Residue replacements in an antibody Fv designed against GrlR

GrlR is a bacterial protein that negatively regulates type III secretion. Its sequence: MLKGIYHVHFAANNNNFGEGLVVVDEGHVNGGDYGYLYQGRFDYYGNDIKATIEVKHYNGPPNSVIGPLKEFTLNLSGETTGDRFEIAGGIMNIPNMSIKISGKKVADLFE

The site lay mostly on strands, including the target's Y45, D48, K50, N75 to E79, E86 to G90 and S98 to K100, with loops supplying N13 and I94 to M97.

The starting Fv: VH: EVQLQQSGPELVKPGASVKISCKASGYTFTKHNMNWVKQSHGKNLEWIGLINPNNGETRYNQKFKGKATLTVDKSSRTAYMELLSLTSEDSAVYYCARRIKMGLVLDVWGAGTTVTVSS VL: DIQMTQTTSSLSASLGDRVTISCRASQDISNQLHWYQQKPDGTVNLLIFYTTFLHSGVPSRFSGSGSGTDYSLTISNLEQEDIATYFCQQSYDDPYTFGGGTKLEIK

Predicted starting complex, target first:
Amino acid sequence: MLKGIYHVHFAANNNNFGEGLVVVDEGHVNGGDYGYLYQGRFDYYGNDIKATIEVKHYNGPPNSVIGPLKEFTLNLSGETTGDRFEIAGGIMNIPNMSIKISGKKVADLFE
Amino acid sequence: EVQLQQSGPELVKPGASVKISCKASGYTFTKHNMNWVKQSHGKNLEWIGLINPNNGETRYNQKFKGKATLTVDKSSRTAYMELLSLTSEDSAVYYCARRIKMGLVLDVWGAGTTVTVSS
Amino acid sequence: DIQMTQTTSSLSASLGDRVTISCRASQDISNQLHWYQQKPDGTVNLLIFYTTFLHSGVPSRFSGSGSGTDYSLTISNLEQEDIATYFCQQSYDDPYTFGGGTKLEIK
Repeated sequence: MLKGIYHVHFAANNNNFGEGLVVVDEGHVNGGDYGYLYQGRFDYYGNDIKATIEVKHYNGPPNSVIGPLKEFTLNLSGETTGDRFEIAGGIMNIPNMSIKISGKKVADLFE
Repeated sequence: EVQLQQSGPELVKPGASVKISCKASGYTFTKHNMNWVKQSHGKNLEWIGLINPNNGETRYNQKFKGKATLTVDKSSRTAYMELLSLTSEDSAVYYCARRIKMGLVLDVWGAGTTVTVSS
Repeated sequence: DIQMTQTTSSLSASLGDRVTISCRASQDISNQLHWYQQKPDGTVNLLIFYTTFLHSGVPSRFSGSGSGTDYSLTISNLEQEDIATYFCQQSYDDPYTFGGGTKLEIK
């Protein structure tokens, strides 16, 4: 199971890229970047994971990797390997758009 | 270059078993799950299962539980599939295929092993 | 089990044509849909993964689209080497299943 603070890099099929930070603890995902909050969950199936992530604009211009949307939901699947994960999938109700996300642990949680 | 080299064709009698091999080269064998796929009549593809080469853990399509057994030998970087209690319905081409690290996407396939079960 | 349906089992087209091959899932698979090419000699190549991402080394005349239950592979400017059978496969849920294939022939 993933636990810690992760640097995430994400790319959409329209060649837009972005990055942010997420906190992962007990299957819960919370984080963001300059303009968007990310909140959701990982569900584990061995080394496989499924992710449902809600993304919501909170600051600055609404410039997401998938366009000027204020709110959207990601439905992703993929794999964990040690301190890393790789997930990809679609955006709910957005046709012809896929996103890939890679994550690398950069810190433990403060206790 | 990433390659999966499969063993040659097998002609076997009903009721027997067969073990086919898939030797990997050009990548770190233990970092990618190995998958097996059945192709019947040159058309229908069915996922059989996967094996984690690092720890030997397997996951099977329920349809193939009891029919197929997946194993690996890390030292020779070889994956194996044994098919048991063969019938004519097991006559097919069997592929090994490497999974990418993002989910069940098969980026490198072997050339296939033809298994023919003859009465 | 998630059923994958390719309603067109074979398709004929001319060199230079644009061809679209369809794949339908029995439920929403959230773009977790992949396309493979099987050449007449049996060689299988990954073309497209997660609906829209082109696999390394695949020509840009191949593209994928779709969402939910409906997905498509498009081949623009059809070439002789594109004679093959094309399969979709979902990775949303176990067992991971394939479509029945669409055989593409050149007139």

Residues are numbered sequentially along each chain shown, not by an antibody scheme. All structures and effects on binding are computed estimates, and none was tested experimentally. Each mutant was made from, and compared with, the best design so far, called the template.

1. Introduced into the starting template, heavy-chain N52S with light-chain S30T, Y50F and T52S produced a large predicted loss in binding. In the light chain, S30 had shared a backbone hydrogen bond with target G90, Y50 had rested on target A88, and T52 had met target N13 and S98. Heavy-chain N52 had only grazed the target. Although the replacements were conservative, the mutant could not be placed reliably, so its new contacts were unknown and no single change could be blamed.

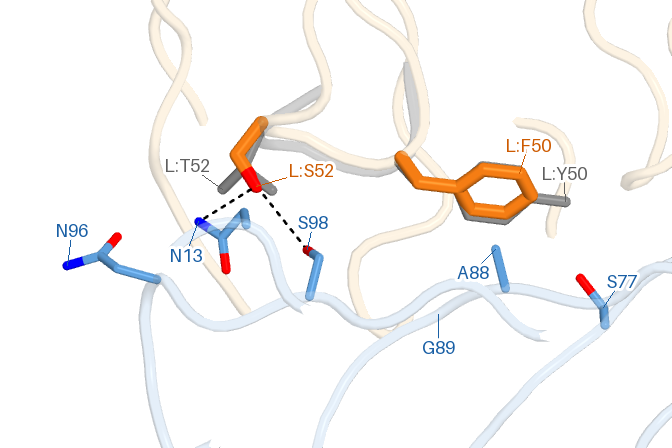
Light-chain Y50F and T52S near target N13, S77, A88 and S98, with old side chains gray, new ones orange and target residues blue. Here and below, any dashes link polar atoms that lie close in one sampled model; a bond that most other predictions lack is treated as absent in the text.

2. After heavy-chain N55K and G103I with light-chain N31K and F53Y, predicted binding was greatly reduced. The heavy-chain positions had made little contact. Light-chain N31, however, had hydrogen-bonded to target S98 and the M97 backbone, while light-chain F53 had covered target N13 and S98 to K100. A long, charged lysine may have been a poor stand-in for the compact amide, but the mutant's uncertain structure left the cause open.

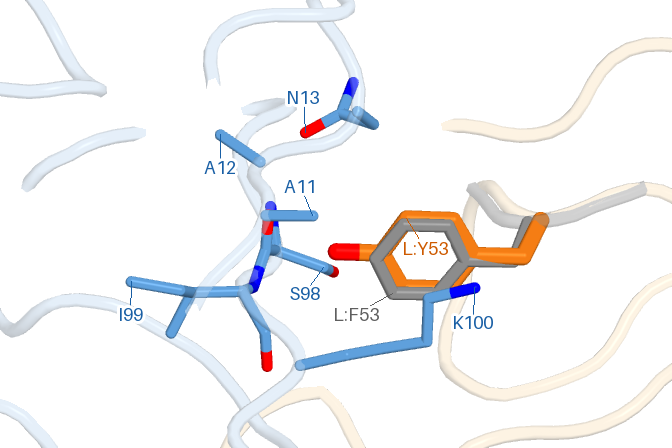
Light-chain F53Y, overlaid on the template's pose, beside target A12, N13 and S98 to K100.

3. The predicted effect of light-chain S30L, Y50E, T52S and Y92F on binding was a steep reduction. No dependable complex emerged. Glutamate put a charge in place of the ring that had lain on target A88, and leucine added bulk beside target G90. Either could have mattered, though the four replacements were not separable here.

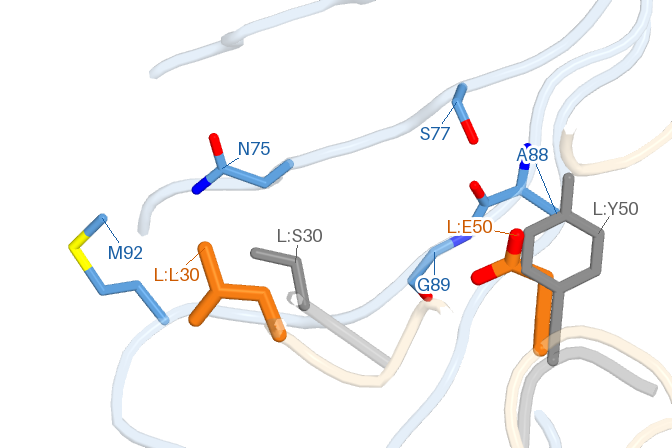
Light-chain Y50E and S30L near target N75, S77, A88 and G89.

4. Once heavy-chain R99Q and I100F and light-chain S30R and F53L were introduced, the Fv was predicted to be a much weaker binder. Heavy-chain R99 had formed salt bridges with target D48 and E79, which neutral glutamine cannot do. Light-chain position 53 also gave up its broad aromatic face. These were plausible contributors, but the mutant's position on the target was unresolved.

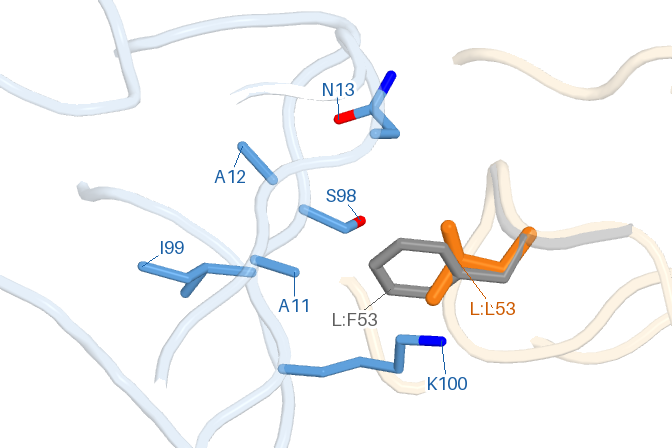
Light-chain F53L, overlaid on the template's pose, beside target A12, N13 and S98 to K100.

5. With heavy-chain N52Q, R59T and I100V and light-chain Y50F, the modeled hold on the target loosened sharply. Heavy-chain R59 had reached both the backbone of target Y45 and the carboxylate of D48, and threonine has neither that length nor that charge. Light-chain position 50 lost its hydroxyl too. No trustworthy structure was available to distinguish these effects.

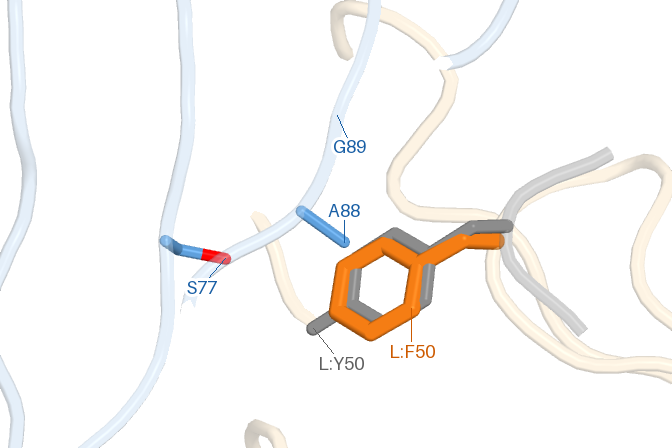
Light-chain Y50F beside target S77, A88 and G89.

6. In models of the complex, the heavy-chain M102F mutant bound less favorably than the template. Methionine had lain across target E86, I87, A88 and K100. The mutant had no reliable placement, but a rigid ring may have been harder to accommodate there than a flexible chain.

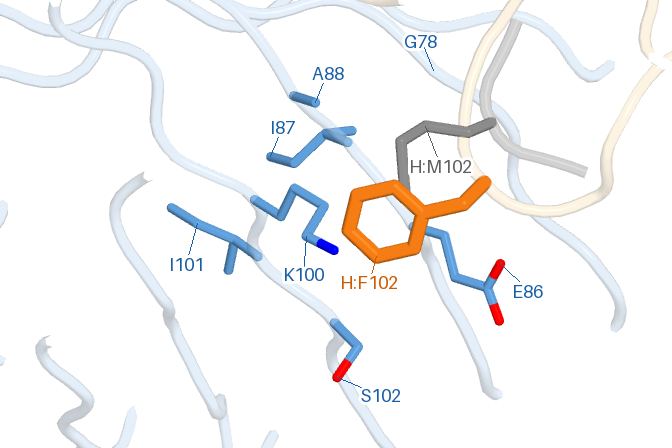
Heavy-chain M102F near target E86, I87, A88 and K100.

7. Introduced alone, heavy-chain R59Y produced a large predicted loss in binding, and the complex became uncertain. Tyrosine can donate a hydrogen bond but cannot replace arginine's salt bridge to target D48. This single replacement suggested that the acidic edge of the site favored a positive partner.

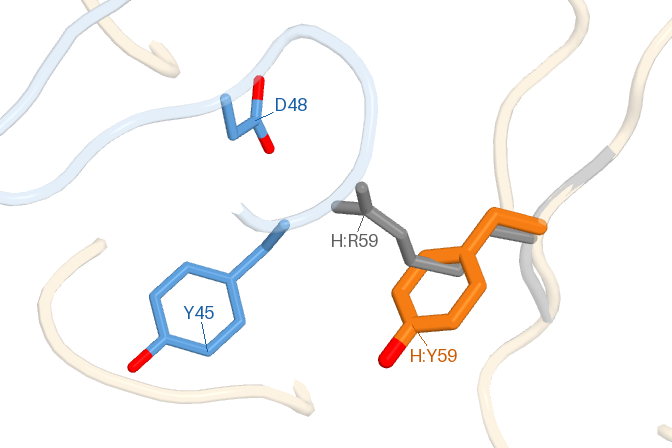
Heavy-chain R59Y, overlaid on the template's pose, with target Y45 and D48.

8. After light-chain Y92F, predicted binding was essentially unchanged. The hydrogen bond to target K50 came from this residue's backbone, and phenylalanine retained it. The hydroxyl therefore seemed dispensable, making this replacement an unlikely sole cause of the third mutant's loss. With nothing gained, the template kept tyrosine.

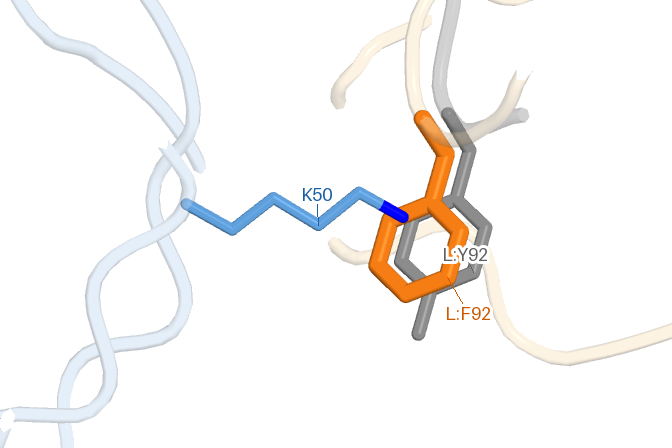
Light-chain Y92F beside target K50.

9. The computed effect of heavy-chain G103L on binding was an improvement. Glycine had scarcely reached target G78 and E79, whereas leucine packed against E86 and I87. Its heavy-chain neighbors adjusted: M102 left target A88 and K100 for R84 and F85, and L104 settled on target G78. The added nonpolar side chain apparently covered underused strand surface and reseated this part of CDR-H3. This mutant became the template.

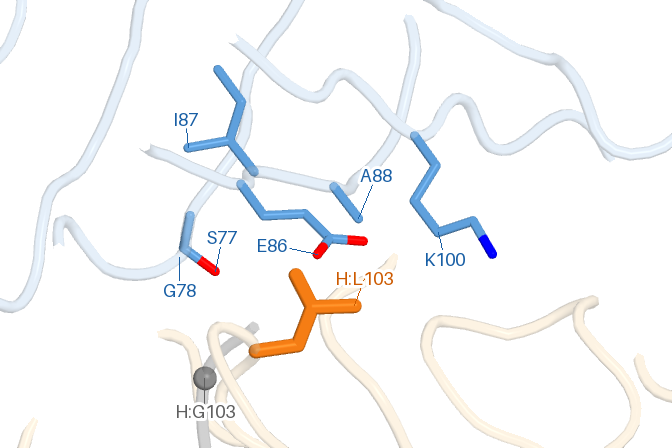
Heavy-chain G103L near target G78, E86, I87 and A88.

10. Once light-chain Q32Y was introduced, the Fv was expected to be a far weaker binder. Glutamine had hydrogen-bonded to target S77 and the backbone of N75. The new arrangement could not be established, but a bulky ring probably could not reproduce the reach of a slender, flexible amide so close to the strand.

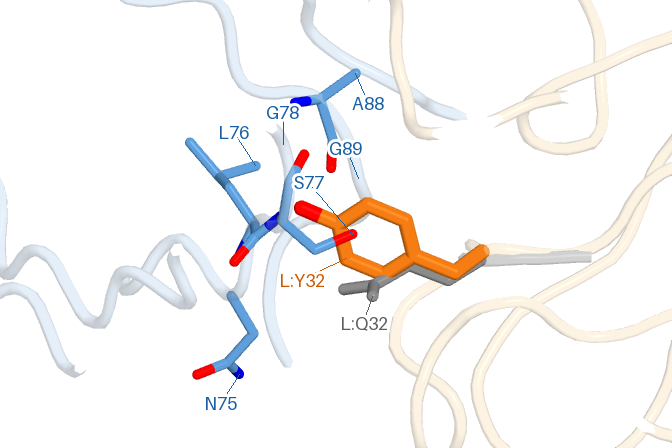
Light-chain Q32Y, overlaid on the template's pose, near target N75, S77 and A88.

11. With heavy-chain R59N and M102V and light-chain D93N and Y96Q, the predicted hold loosened greatly. Two charge pairs were removed at once: heavy-chain R59 with target D48, and light-chain D93 with target K50. Valine also put a branched side chain beside the backbone hydrogen bonds from heavy-chain position 102 to target E79. Light-chain Y96 had been marginal. The poorly defined complex did not reveal which change counted most.

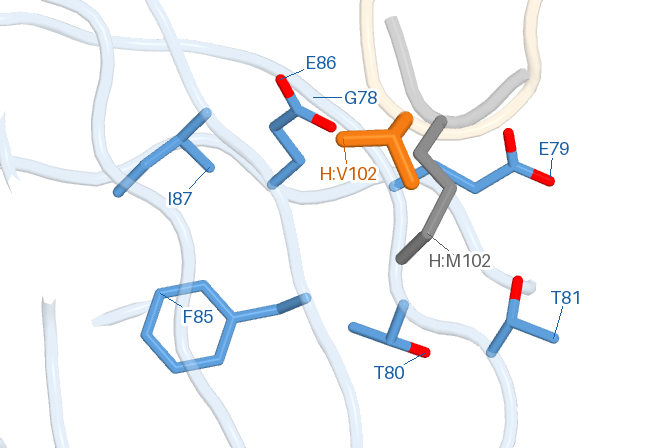
Heavy-chain M102V, overlaid on the template's pose, near target E79, F85 and E86.

12. In modeling, the light-chain Y50P mutant bound far less favorably than the template and had no well-defined placement. Tyrosine had hydrogen-bonded to target S77 and packed on A88, while its backbone bonded to S98. Proline removed the aromatic ring and hydroxyl and restricted the backbone, so it may have disturbed all three interactions.

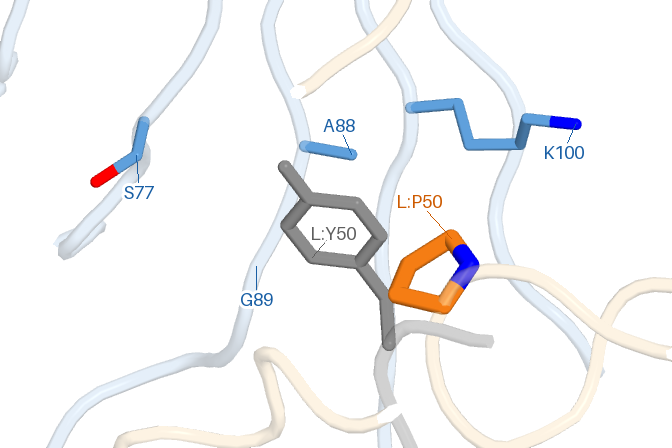
Light-chain Y50P near target S77, A88 and G89.

13. Introduced into the template, heavy-chain L104N produced a large loss in computed binding. Leucine had rested on target G78, where the absence of a side chain lets a partner approach the strand closely. Asparagine's contacts could not be determined, but a shorter, polar group was probably a poor cover for that surface.

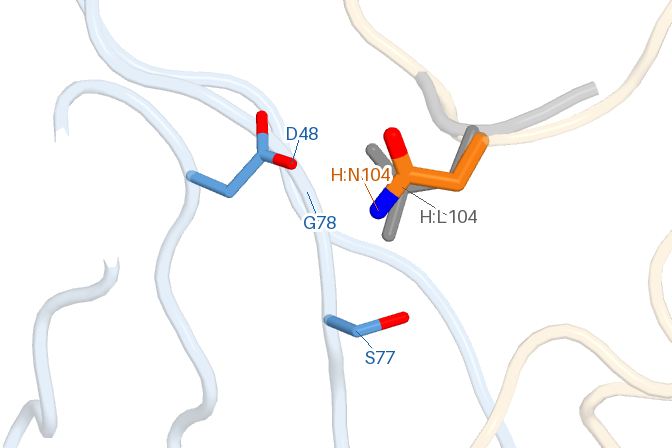
Heavy-chain L104N near target D48, S77 and G78.

14. After heavy-chain L104F, predicted binding was sharply reduced, again without a reliable complex. Phenylalanine is nonpolar like leucine but larger and flatter. Together with the asparagine result, this suggested that the space over target G78 required a particular size and shape as well as nonpolar character.

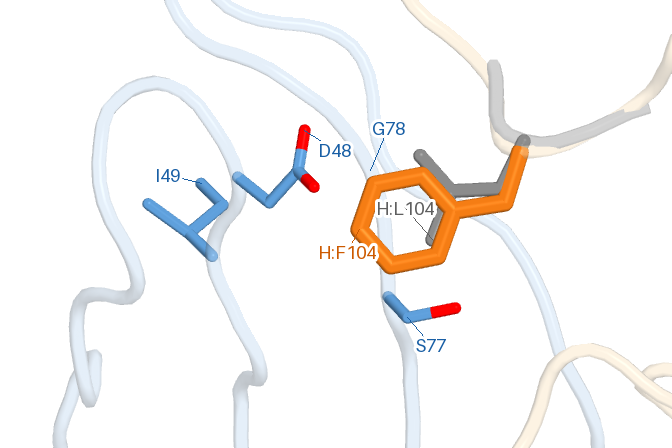
Heavy-chain L104F near target D48, I49, S77 and G78.

15. The predicted effect of light-chain T51D, judged against the template, was an improvement. Threonine and aspartate both only brushed target S98, so direct contacts did not explain it. Nearby, light-chain S30 gained a hydrogen bond to the backbone of target G90, and light-chain Y50 gained one to the backbone of target S77. The effect may have been indirect, through the seating of these loops. The replacement was carried forward.

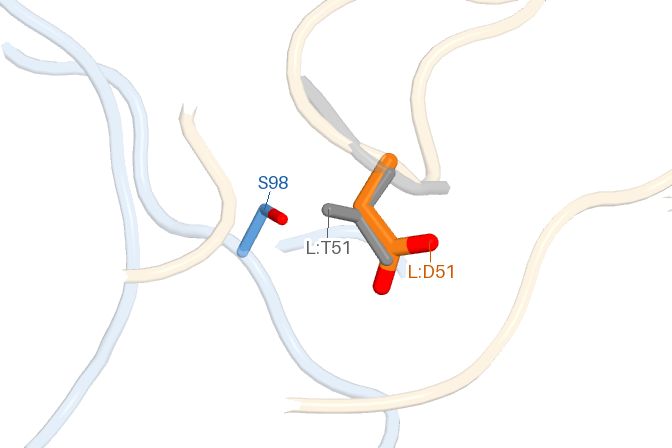
Light-chain T51D beside target S98.

16. Once heavy-chain N33L and M102G and light-chain S30T and D51A were introduced, the Fv became a tighter binder by prediction. Heavy-chain G102 gave up methionine's packing on target R84 to E86 but kept the backbone hydrogen bonds to E79. Light-chain T30 exchanged serine's side-chain hydrogen bonds for packing on target N75, retaining the backbone bond to G90. Heavy-chain L33 and light-chain A51 made only glancing contact. Elsewhere, heavy-chain L103 reached target A88, light-chain T52 reached target N96 and light-chain F53 reached target A12, while light-chain Q32 lost its bond to target N75. No single replacement could be credited, but neither the methionine nor the aspartate was indispensable in this setting. All four entered the template.

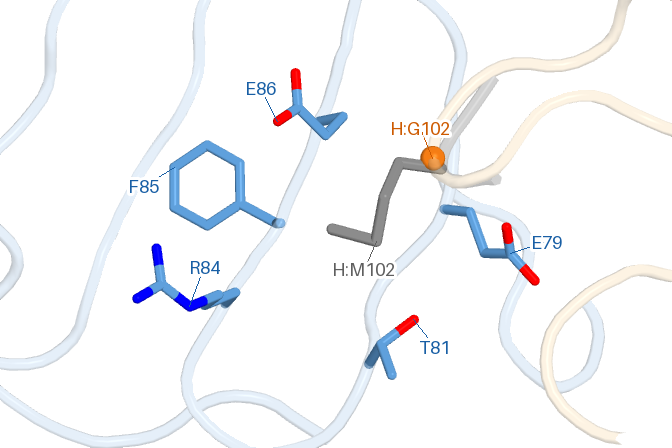
Heavy-chain M102G near target E79, R84, F85 and E86.

17. With heavy-chain R59N, the computed hold on the target loosened. Arginine had packed on target Y45 and paired with D48, whereas asparagine made no lasting contact. Light-chain Y92 also lost its packing on target K50. Like the tyrosine mutant, this one pointed to a need for a long, positive side chain.

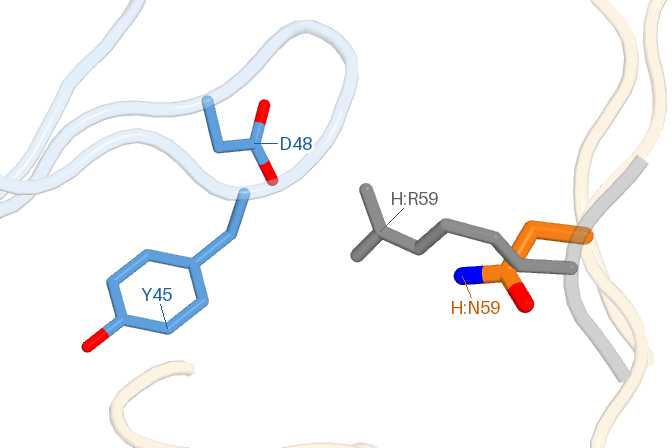
Heavy-chain R59N with target Y45 and D48.

18. In models of the complex, the mutant carrying heavy-chain R59L and light-chain F49N, Y50L and F53M bound far less favorably than the template. It removed the charge facing target D48, the tyrosine serving target S77 and A88, and the ring spanning target A12, N13 and S98 to K100. Light-chain F49 had been peripheral. With the structure uncertain, the loss could not be divided among them.

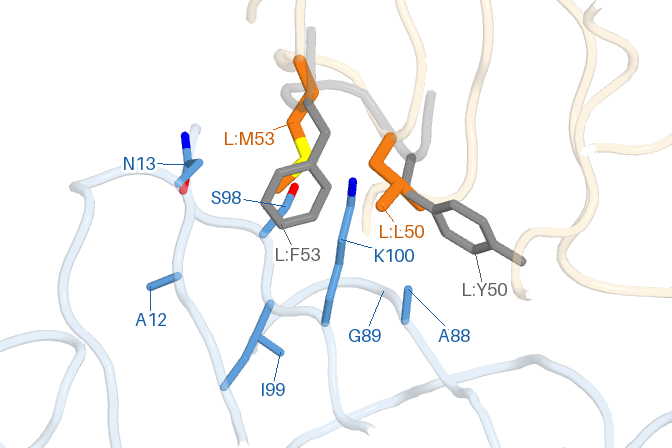
Light-chain F53M and Y50L near target A12, N13, A88 and S98 to K100.

The best design was the sixteenth mutant, predicted to bind far better than the start in a confidently modeled complex. Its net replacements were heavy-chain N33L, M102G and G103L and light-chain S30T and T51A.

Its sequences: VH: EVQLQQSGPELVKPGASVKISCKASGYTFTKHLMNWVKQSHGKNLEWIGLINPNNGETRYNQKFKGKATLTVDKSSRTAYMELLSLTSEDSAVYYCARRIKGLLVLDVWGAGTTVTVSS VL: DIQMTQTTSSLSASLGDRVTISCRASQDITNQLHWYQQKPDGTVNLLIFYATFLHSGVPSRFSGSGSGTDYSLTISNLEQEDIATYFCQQSYDDPYTFGGGTKLEIK

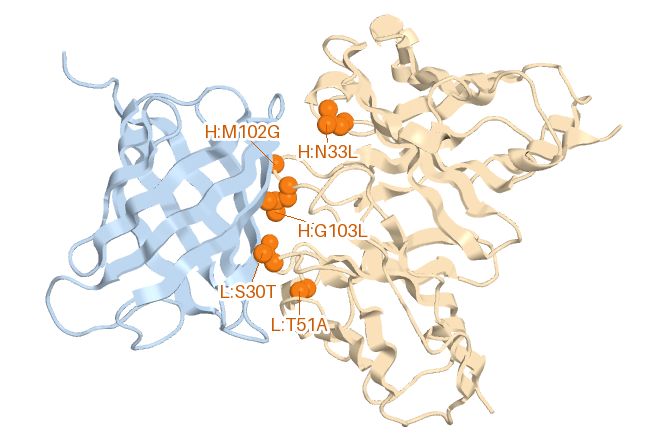
The final complex, with the target pale blue, the Fv pale orange and side chains that differ from the start as orange spheres.

For this target, the predictions favored complementary charges at one edge of the site and closely fitted packing across the strands. Target D48 was best served by arginine at heavy-chain 59. Heavy-chain R99 also paired with target D48 and E79, and light-chain D93 with target K50, though neither was tested alone. In the heavy chain, leucines suited position 103, over target E86 to A88, and position 104, over target G78. Position 102 bonded to target E79 through its backbone and could be glycine.

In the light chain, the predictions favored keeping Q32 and Y50 as hydrogen-bond partners for target S77. The best design also retained light-chain N31, T52 and F53 around target S98, serine's small relative threonine at light-chain 30, and framework contacts from light-chain G66 and S67 to target N96 and P95, although their individual contributions were not isolated. The models argued against removing the charge at heavy-chain 59, placing aromatic rings at heavy-chain 102 or 104 or light-chain 32, putting a polar amide at heavy-chain 104, and introducing proline at light-chain 50.